# Designing a minibinder against a bacterial DUF86 domain-containing protein

Target sequence: MELTEKLKHLEENINILRQIKQSVTLDELKVNKRYEWEVRYGLLESIQVVIDIACKLSSQYNLGNPKNYKACVKLLQEHGYLSNTVAENVIGMVGLRNLLVHEYIEIDEEKLYHFLDRLDDFISFALEMKDHL

Starting binder: SLFEVAQAFAEKQGPYVADLLADLVERARKDYERVGGPSEMLRHVIGILKDLLDEEDDEDDEIVQNLRAKIEEYEAQ

Predicted complex (target, then binder):
């Protein structure tokens, strides 16, 4: 899949998450398991797309031999493909992904809901990646 | 203790992870005390900690080293 198609997929996912943020309150999320699934899965998928883009671009430009997802992001940062702020946010997303893949662990619904306030972090990543296509 | 080192590890994480992980560690600690020993909650939180440790590059980081050692110690018992 081309890098441009991955970026389009990410933007589509973020638009869906924005619609949820606009239409679903925290109280509704707390009482409707379906909304929790949508937010959790939408975030997890979006983070995975970010990671896929970061590692693919790192490989495409031969920036190094990263041994984990965080290393992919650090290579982009070190070589100027990501700003320090965006790289730090994406490294945080890698950590969040590692929590979210454990579906059997109940996550505080309020904390989960408030990640919908950080969707611009995903868009900032996409914009910085577009600058290098 | 495992829980104290895990809390220190959580505090070094950034804004996406620190609060969530600290909450999970505290819930695992409370569940461990309630049960009086190993619990499913603690087993799951250890799995999360291992996944996060796999993303750590600095093998000389004292908090990372201590957490790995405490997990190994716990699992050997």
């Amino acid at each position: 899949m081309e890098l441009t198609e991955k970026l389009k997929h990410l933007e589509e996912n973020i638009n869906i998450l924005r619609q949820i943020k606009q239409s679903v309150t925290l109280d509704e999320l707390k009482v409707n398991k379906r909304y929790e699934w949508e937010v959790r899965y939408g975030l997890l998928e979006s983070i995975q797309v970010v990671i896929d883009i970061a590692c693919k671009l790192s490989s495409q430009y031969n920036l190094g031999n990263p041994k984990n997802y965080k290393a992919c992001v650090k290579l982009l940062q070190e070589h100027g493909y990501l700003s320090n702020t965006v790289a730090e946010n994406v490294i945080g997303m890698v950590g969040l992904r590692n929590l979210l893949v454990h579906e059997y662990i109940e996550i505080d619904e309020e904390k989960l809901y408030h990640f919908l306030d950080r969707l611009d972090d995903f868009i900032s990543f996409a914009l910085e990646m577009k600058d290098h296509l | 203790s495992l829980f104290e080192v895990a809390q220190a590890f959580a505090e070094k994480q950034g804004p996406y992870v620190a609060d969530l992980l600290a909450d999970l560690v505290e819930r695992a600690r409370k569940d461990y005390e309630r049960v009086g020993g190993p619990s499913e909650m603690l087993r799951h939180v250890i799995g999360i900690l291992k996944d996060l440790l796999d993303e750590e590059d600095d093998e000389d980081d004292e908090i990372v080293q201590n957490l790995r050692a405490k997990i190994e110690e716990y699992e050997a018992q």

All structures and binding effects described here are computed predictions, and none has been measured.

## Y16F/L20V/L52I

Three binder mutations come together. Y16, in a loop, lies against the target's N89, G92, M93, L96, F115 and R118, and hydrogen-bonds to R118 and D121. L20, in helix 2, meets target L99, K111 and F115, while L52, in helix 3, covers target G95 and N98.

In the prediction, the mutations render the binder less sticky toward the target, so the starting design remains the parent, the best so far. F16 lacks the hydroxyl and loses the hydrogen bonds, V20 no longer reaches F115, and I52 leaves G95. Any of these losses could contribute.

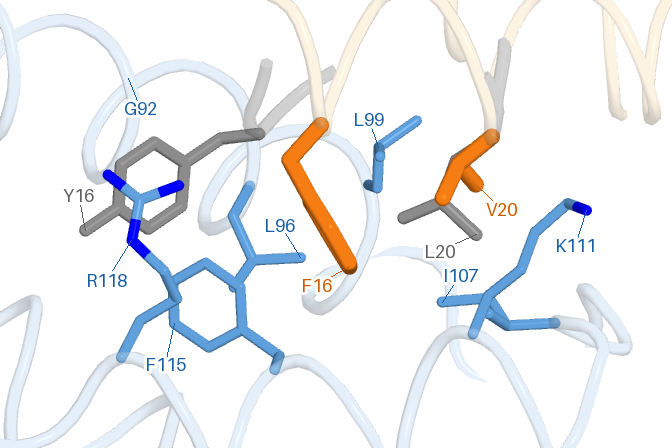
Y16F and L20V near target L96, L99, F115 and R118, with old side chains gray, new ones orange and target residues blue. Dashes in these pictures mark polar contacts in a single prediction; the text goes by what most predictions agree on, which may be fewer bonds.

## L20Q

The binder's L20 rests between target L99, F115 and K111. Against the target, L20Q makes for a worse predicted binder and is dropped. Q20 gains a hydrogen bond to the backbone of target D108 but leaves F115. The new bond probably cannot repay the cost of putting a polar amide in a largely hydrophobic site.

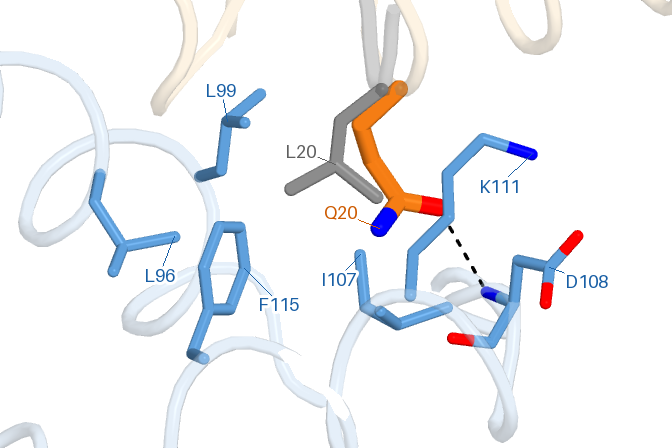
L20Q among target L99, I107, D108, K111 and F115.

## L52V

The binder's L52 lies over target G95 and N98. On the matter of L52V, predicted binding suffers greatly, and leucine stays. V52 only grazes target N98 and L99. Glycine has no side chain, so a partner must reach in to cover it, and valine is probably too short. Its branching next to the backbone also suits a helix less well.

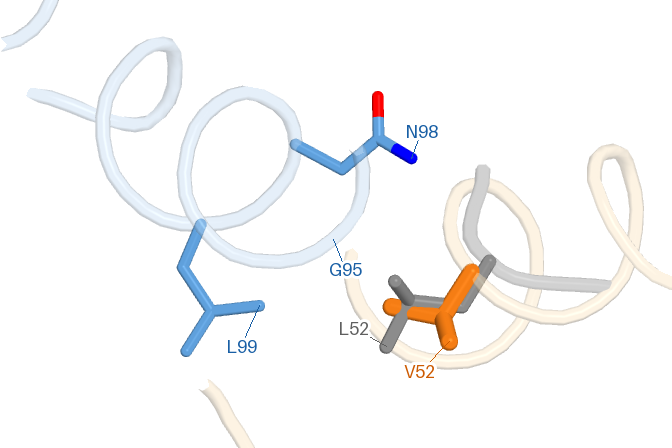
L52V beside target G95, N98 and L99.

## D19S

D19, in the binder's helix 2, touches target K111. With D19S in place, the binder is expected to bind about as before, and the parent is kept. S19 still touches K111, which suggests that the negative charge contributes little here.

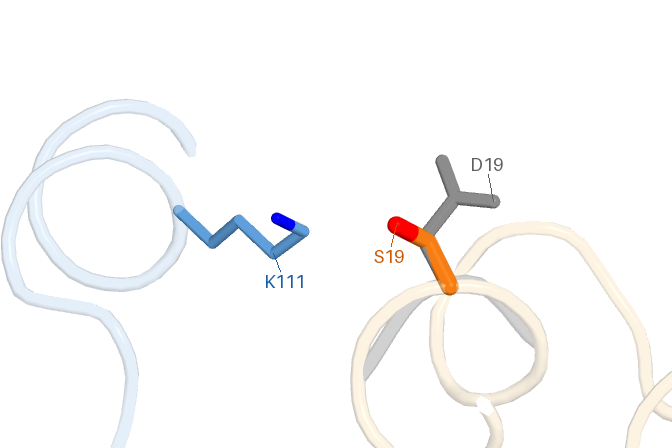
D19S next to target K111.

## I48K

I48, in the binder's helix 3, makes contact with target L99, H102 and I105. Computed for I48K: tighter binding to the target. This variant becomes the parent.

K48 stays against L99 and I105 while hydrogen-bonding to the target backbone at L99, V101 and E103. A target helix ends here, and helix ends expose carbonyl oxygens that lack partners. Lysine probably caps them with its ammonium group while its hydrocarbon stem replaces some of the isoleucine packing. Binder R43 also gains a salt bridge with target E103, although binder V17 loses target L99 and binder L52 loses target N98.

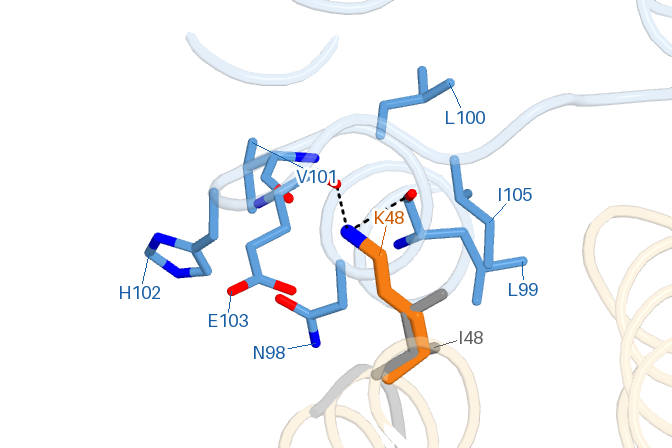
I48K beside target L99, V101, H102, E103 and I105.

## D19E

In the new parent, binder D19 only brushes target K111. The D19E variant is predicted to perform worse than the parent and is set aside. E19 makes fuller contact with K111, so the local change does not explain the result. The cost may lie elsewhere, since binder R43 and K48 both lose their bonds to target E103.

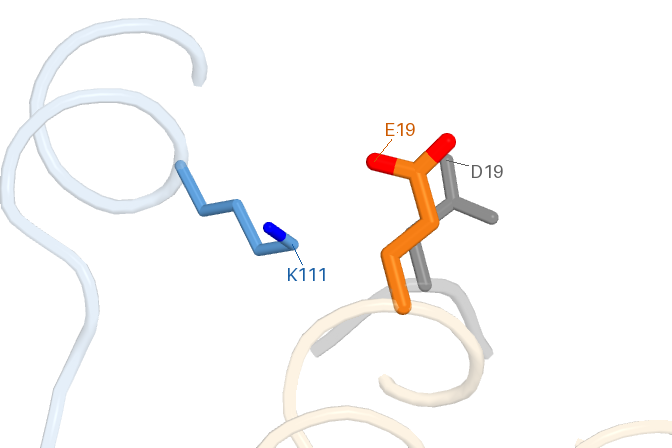
D19E next to target K111.

## E55Q

E55, in the binder's helix 3, nestles against target N68, K70 and V94 and hydrogen-bonds to the backbone of Y69 and K70. As modelled, E55Q renders the binder less sticky, so glutamate is retained.

Q55 keeps the backbone bonds but no longer packs against K70, and binder R43 and K48 again lose target E103. A charged carboxylate is probably a better partner than a neutral amide for backbone NH groups beside a lysine.

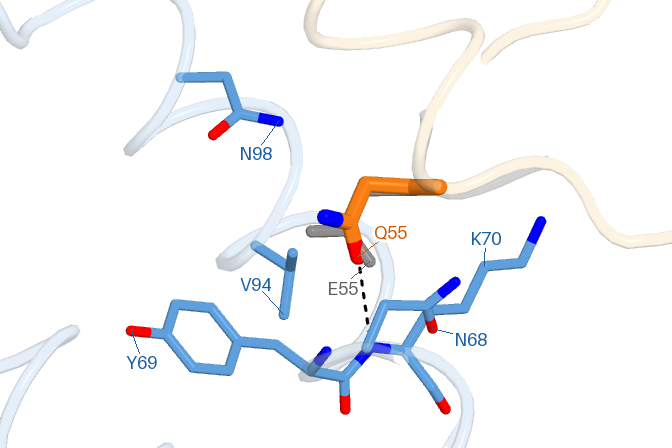
E55Q beside target N68, Y69, K70 and V94.

## L20I/L52I/E55T

Binder L20 meets target L99, I107, K111 and F115, binder L52 covers target G95 and L99, and binder E55 holds the target backbone at Y69 and K70. Together, these mutations make for a far worse predicted binder and are discarded.

I20 keeps the same partners, but I52 leaves G95 and T55 loses the backbone bonds. Binder D54 also loses its hydrogen bond to target N68. The damage seems to center on helix 3, though no single mutation can be assigned the blame.

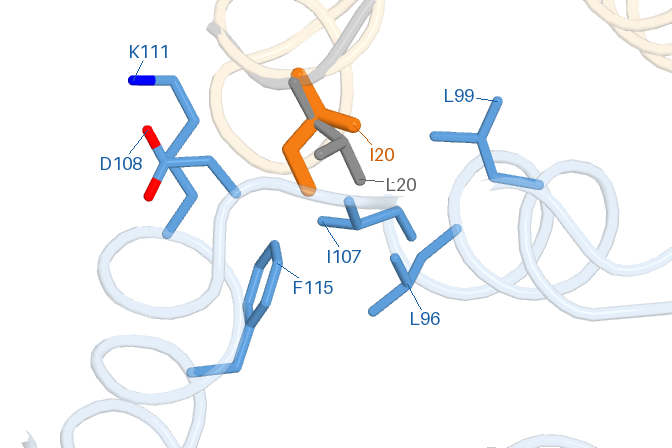
L20I among target L99, I107, K111 and F115.

## A8K

A8, in the binder's helix 1, has no lasting contact with the target. On the matter of A8K, predicted binding is essentially unaffected, and the parent stands. K8 finds no partner either, as expected for a position away from the interface.

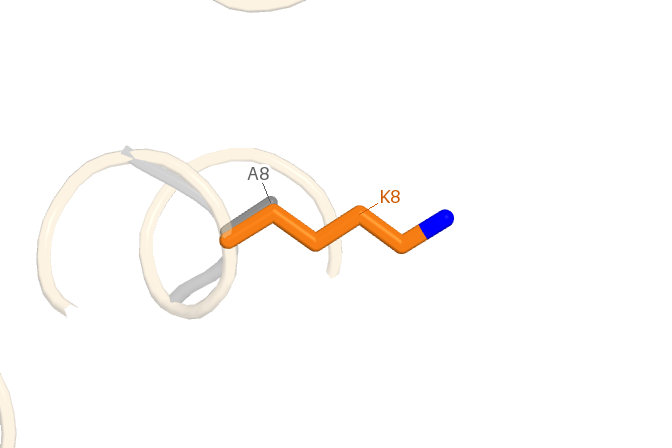
A8K, with no target residue near enough to draw.

## D19A/L52H/E56Q

Binder D19 grazes target K111, binder L52 covers target G95 and L99, and E56, in a binder loop, forms a salt bridge with target K70. With all three mutated, the binder is expected to bind much more loosely, and the variant is dropped.

A19 touches K111, and H52 keeps leucine's partners but brings a polar ring to them. Q56 cannot form the salt bridge, and binder K48 loses its bonds to target L99 and E103. Lost charge pairing and a poorer fit over G95 may both matter.

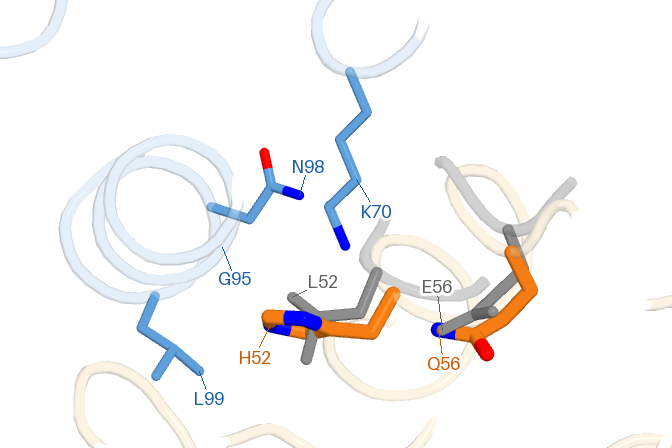
L52H and E56Q near target K70, G95, N98 and L99.

## K48R

The binder's K48 bonds to the target backbone at L99, V101 and E103. Computed for K48R: weaker binding, so lysine stays. R48 still lies against target L99 and I105 and now hydrogen-bonds to H102, but the backbone bonds are gone. Positive charge alone is apparently insufficient, and the broad, flat guanidinium probably cannot sit where the compact ammonium does.

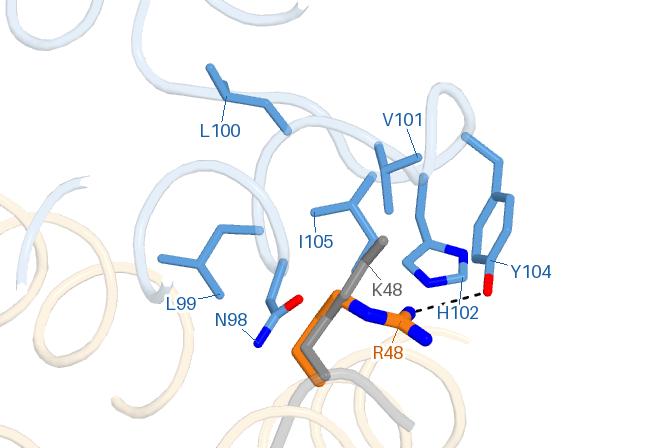
K48R beside target L99, V101, H102 and I105.

## D51Y

D51, in the binder's helix 3, leans against target N98. The D51Y variant is predicted to perform on par with the parent, which is kept. Y51 touches target N98 and H102 and gains hydrogen bonds with both. These contacts bring no clear benefit, perhaps because they replace equally good interactions with water.

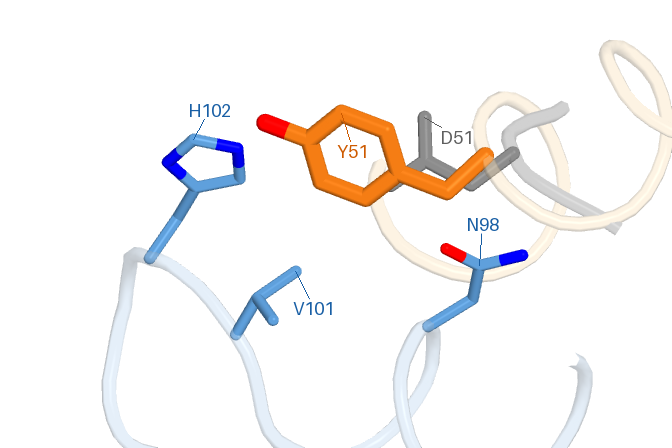
D51Y near target N98, V101 and H102.

## R43K/D54E/E56D

Binder R43 and E56 form salt bridges with target E103 and K70, respectively, and binder D54 makes a backbone hydrogen bond with target N68. In the model, these mutations render the binder less sticky, and none is kept.

E54 preserves the backbone bond, but K43 loses hold of the target and D56 scarcely reaches K70. Every charge is conserved, yet both salt bridges disappear, which suggests that reach and geometry matter too.

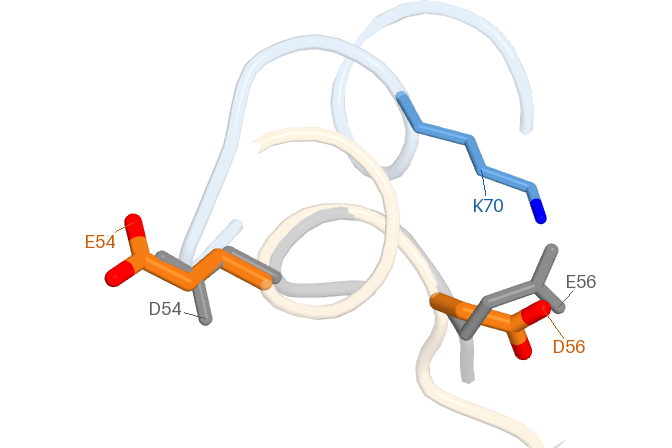
D54E and E56D, with target K70.

## Q7F/K48I/L52F

Q7, in the binder's helix 1, makes no regular target contact. Binder K48 bonds to the target backbone around V101, and binder L52 covers target G95 and L99. The combination makes for a worse predicted binder and is set aside.

F7 remains out of contact, and F52 spreads over target G95, N98 and L99. I48 gives up the backbone bonds. Reversing the earlier gain at 48 could account for the decline, so the effect of phenylalanine at 52 remains unclear.

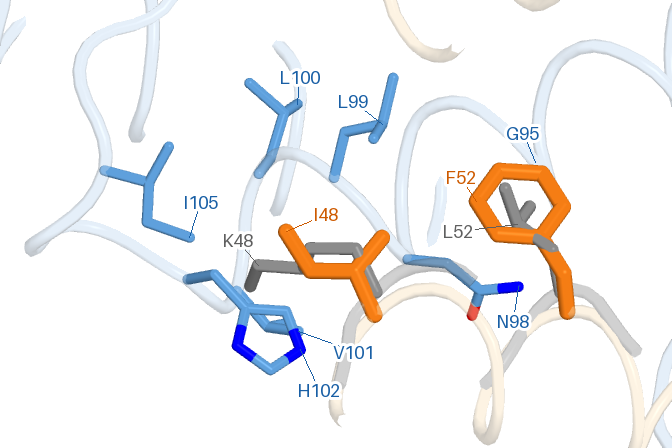
K48I and L52F near target G95, N98, L99, V101 and I105.

## Y16R/D23S/L24V

Binder Y16 spans the target patch from G92 to F115 and hydrogen-bonds to R118 and D121. In binder helix 2, D23 sits near the like-charged target D108, and L24 touches target I105. With these mutations, predicted binding suffers greatly, and the parent stands.

S23 removes a like-charge pairing and V24 keeps I105. R16, however, abandons much of the tyrosine's patch and brings a positive charge close to target R118. It is the likeliest cause, although it is not tested alone.

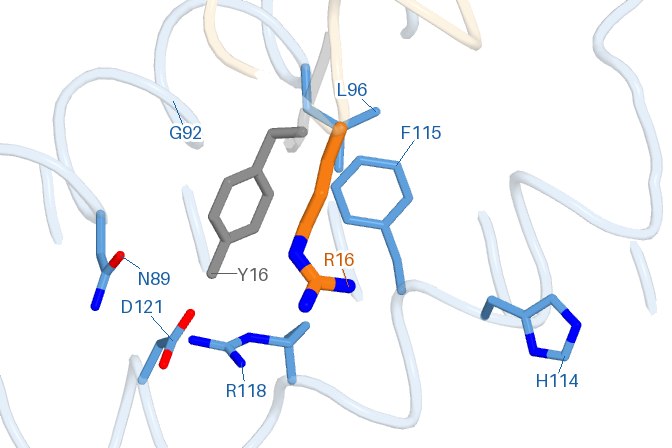
Y16R near target G92, L96, F115, R118 and D121.

## E55D

Binder E55 reaches past target N68 and V94 to the backbone of Y69 and K70. With E55D in place, the binder is expected to bind more loosely, so glutamate stays. D55 touches K70 and hydrogen-bonds to target N98, but misses the backbone. Taken with E55Q, this suggests that the site needs both glutamate's length and its charge.

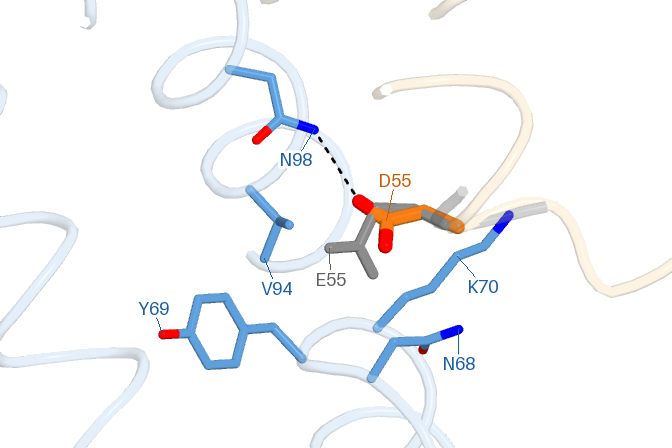
E55D beside target N68, Y69, K70, V94 and N98.

## L21T/K48R/D51W

L21, in the binder's helix 2, grazes target L99. Binder K48 bonds to the target backbone around V101, and binder D51 touches target N98. Computed for this combination: far weaker binding, and it is discarded.

The variant cannot be placed reliably on the target, so its contacts are unknown. K48R is unfavorable alone, and threonine at 21 or bulky tryptophan at 51 may add to the cost.

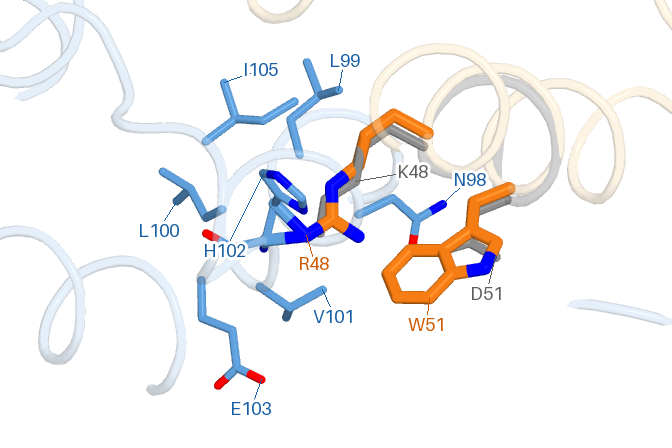
K48R and D51W with target N98, L99, V101, H102 and E103.

## H44Q

H44, in the binder's helix 3, hydrogen-bonds to target E103 and touches I105. The H44Q variant is predicted to perform better than the parent and replaces it. Q44 keeps I105 but loses the hydrogen bond, so the contacts do not explain the gain. Glutamine's greater preference for helices may help.

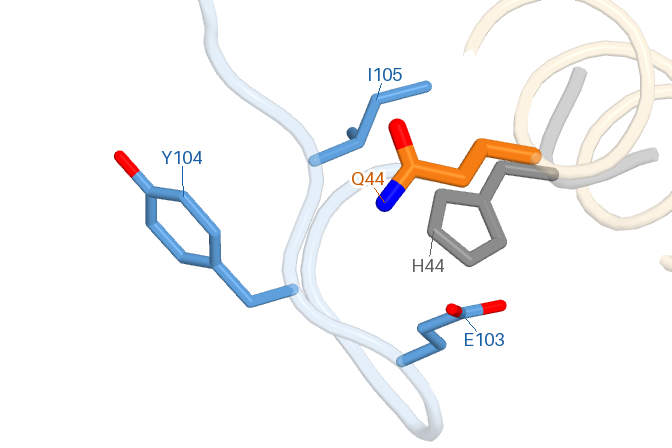
H44Q beside target E103, Y104 and I105.

## Q7M/P15D/M41L

Binder Q7, in helix 1, and M41, in helix 3, have no lasting target contacts, while P15, in a binder loop, brushes target R118. In the prediction, these mutations render the binder stickier, and all three are carried forward.

M7 stays out of contact, D15 only grazes R118, and L41 lightly touches target I105. Such small changes explain little. Attraction between D15 and R118 or better packing within the binder may contribute, but no variant separates the mutations.

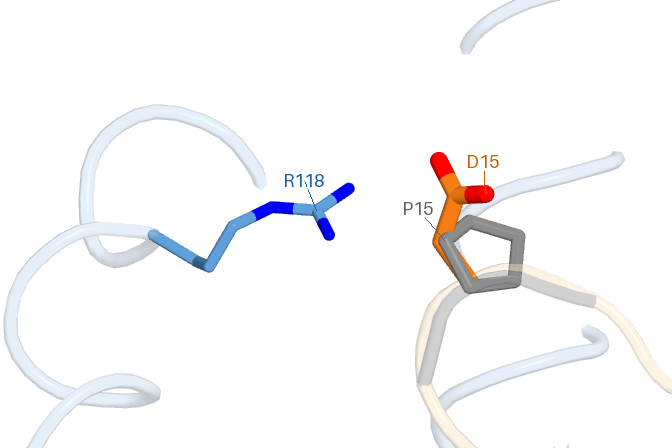
P15D near target R118.

## The resulting design

The best design carries Q7M/P15D/M41L/H44Q/I48K. Its predicted binding is far better than that of the starting binder, and its interface is modelled with confidence.

Final binder: SLFEVAMAFAEKQGDYVADLLADLVERARKDYERVGGPSELLRQVIGKLKDLLDEEDDEDDEIVQNLRAKIEEYEAQ

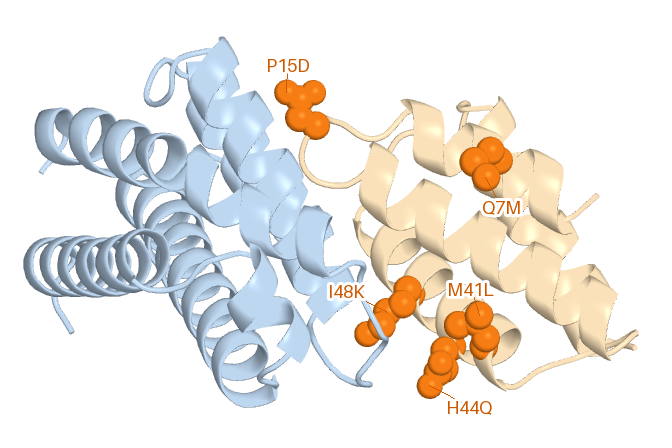
The final complex, with the target pale blue, the binder pale orange and side chains that differ from the start shown as orange spheres.

## What this target wants

The predictions favor a hydrophobic center flanked by well-placed polar groups. At the center, they favor leucine at binder position 20, against target L99, I107 and F115, and leucine at 52, over target G95. Tyrosine at 16 covers target G92, L96 and F115 and hydrogen-bonds to D121, although its replacements are tested only in combinations.

On either side, the predictions favor side chains that reach the target's backbone: lysine at binder position 48 for L99, V101 and E103, and glutamate at 55 for Y69 and K70. Binder R43, E56 and D57 add salt bridges with target E103, K70 and K74, respectively. Glutamine is preferred to histidine at 44, while the binder tolerates lysine at 8, serine at 19 and tyrosine at 51.

The predictions argue against a polar residue at binder position 20, a short branched one at 52, and probably a positive charge at 16. They also disfavor the seemingly conservative K48R, E55Q, E55D and D19E. Matching a side chain's general class is often not enough for this target, because its length and shape decide which partners it can reach.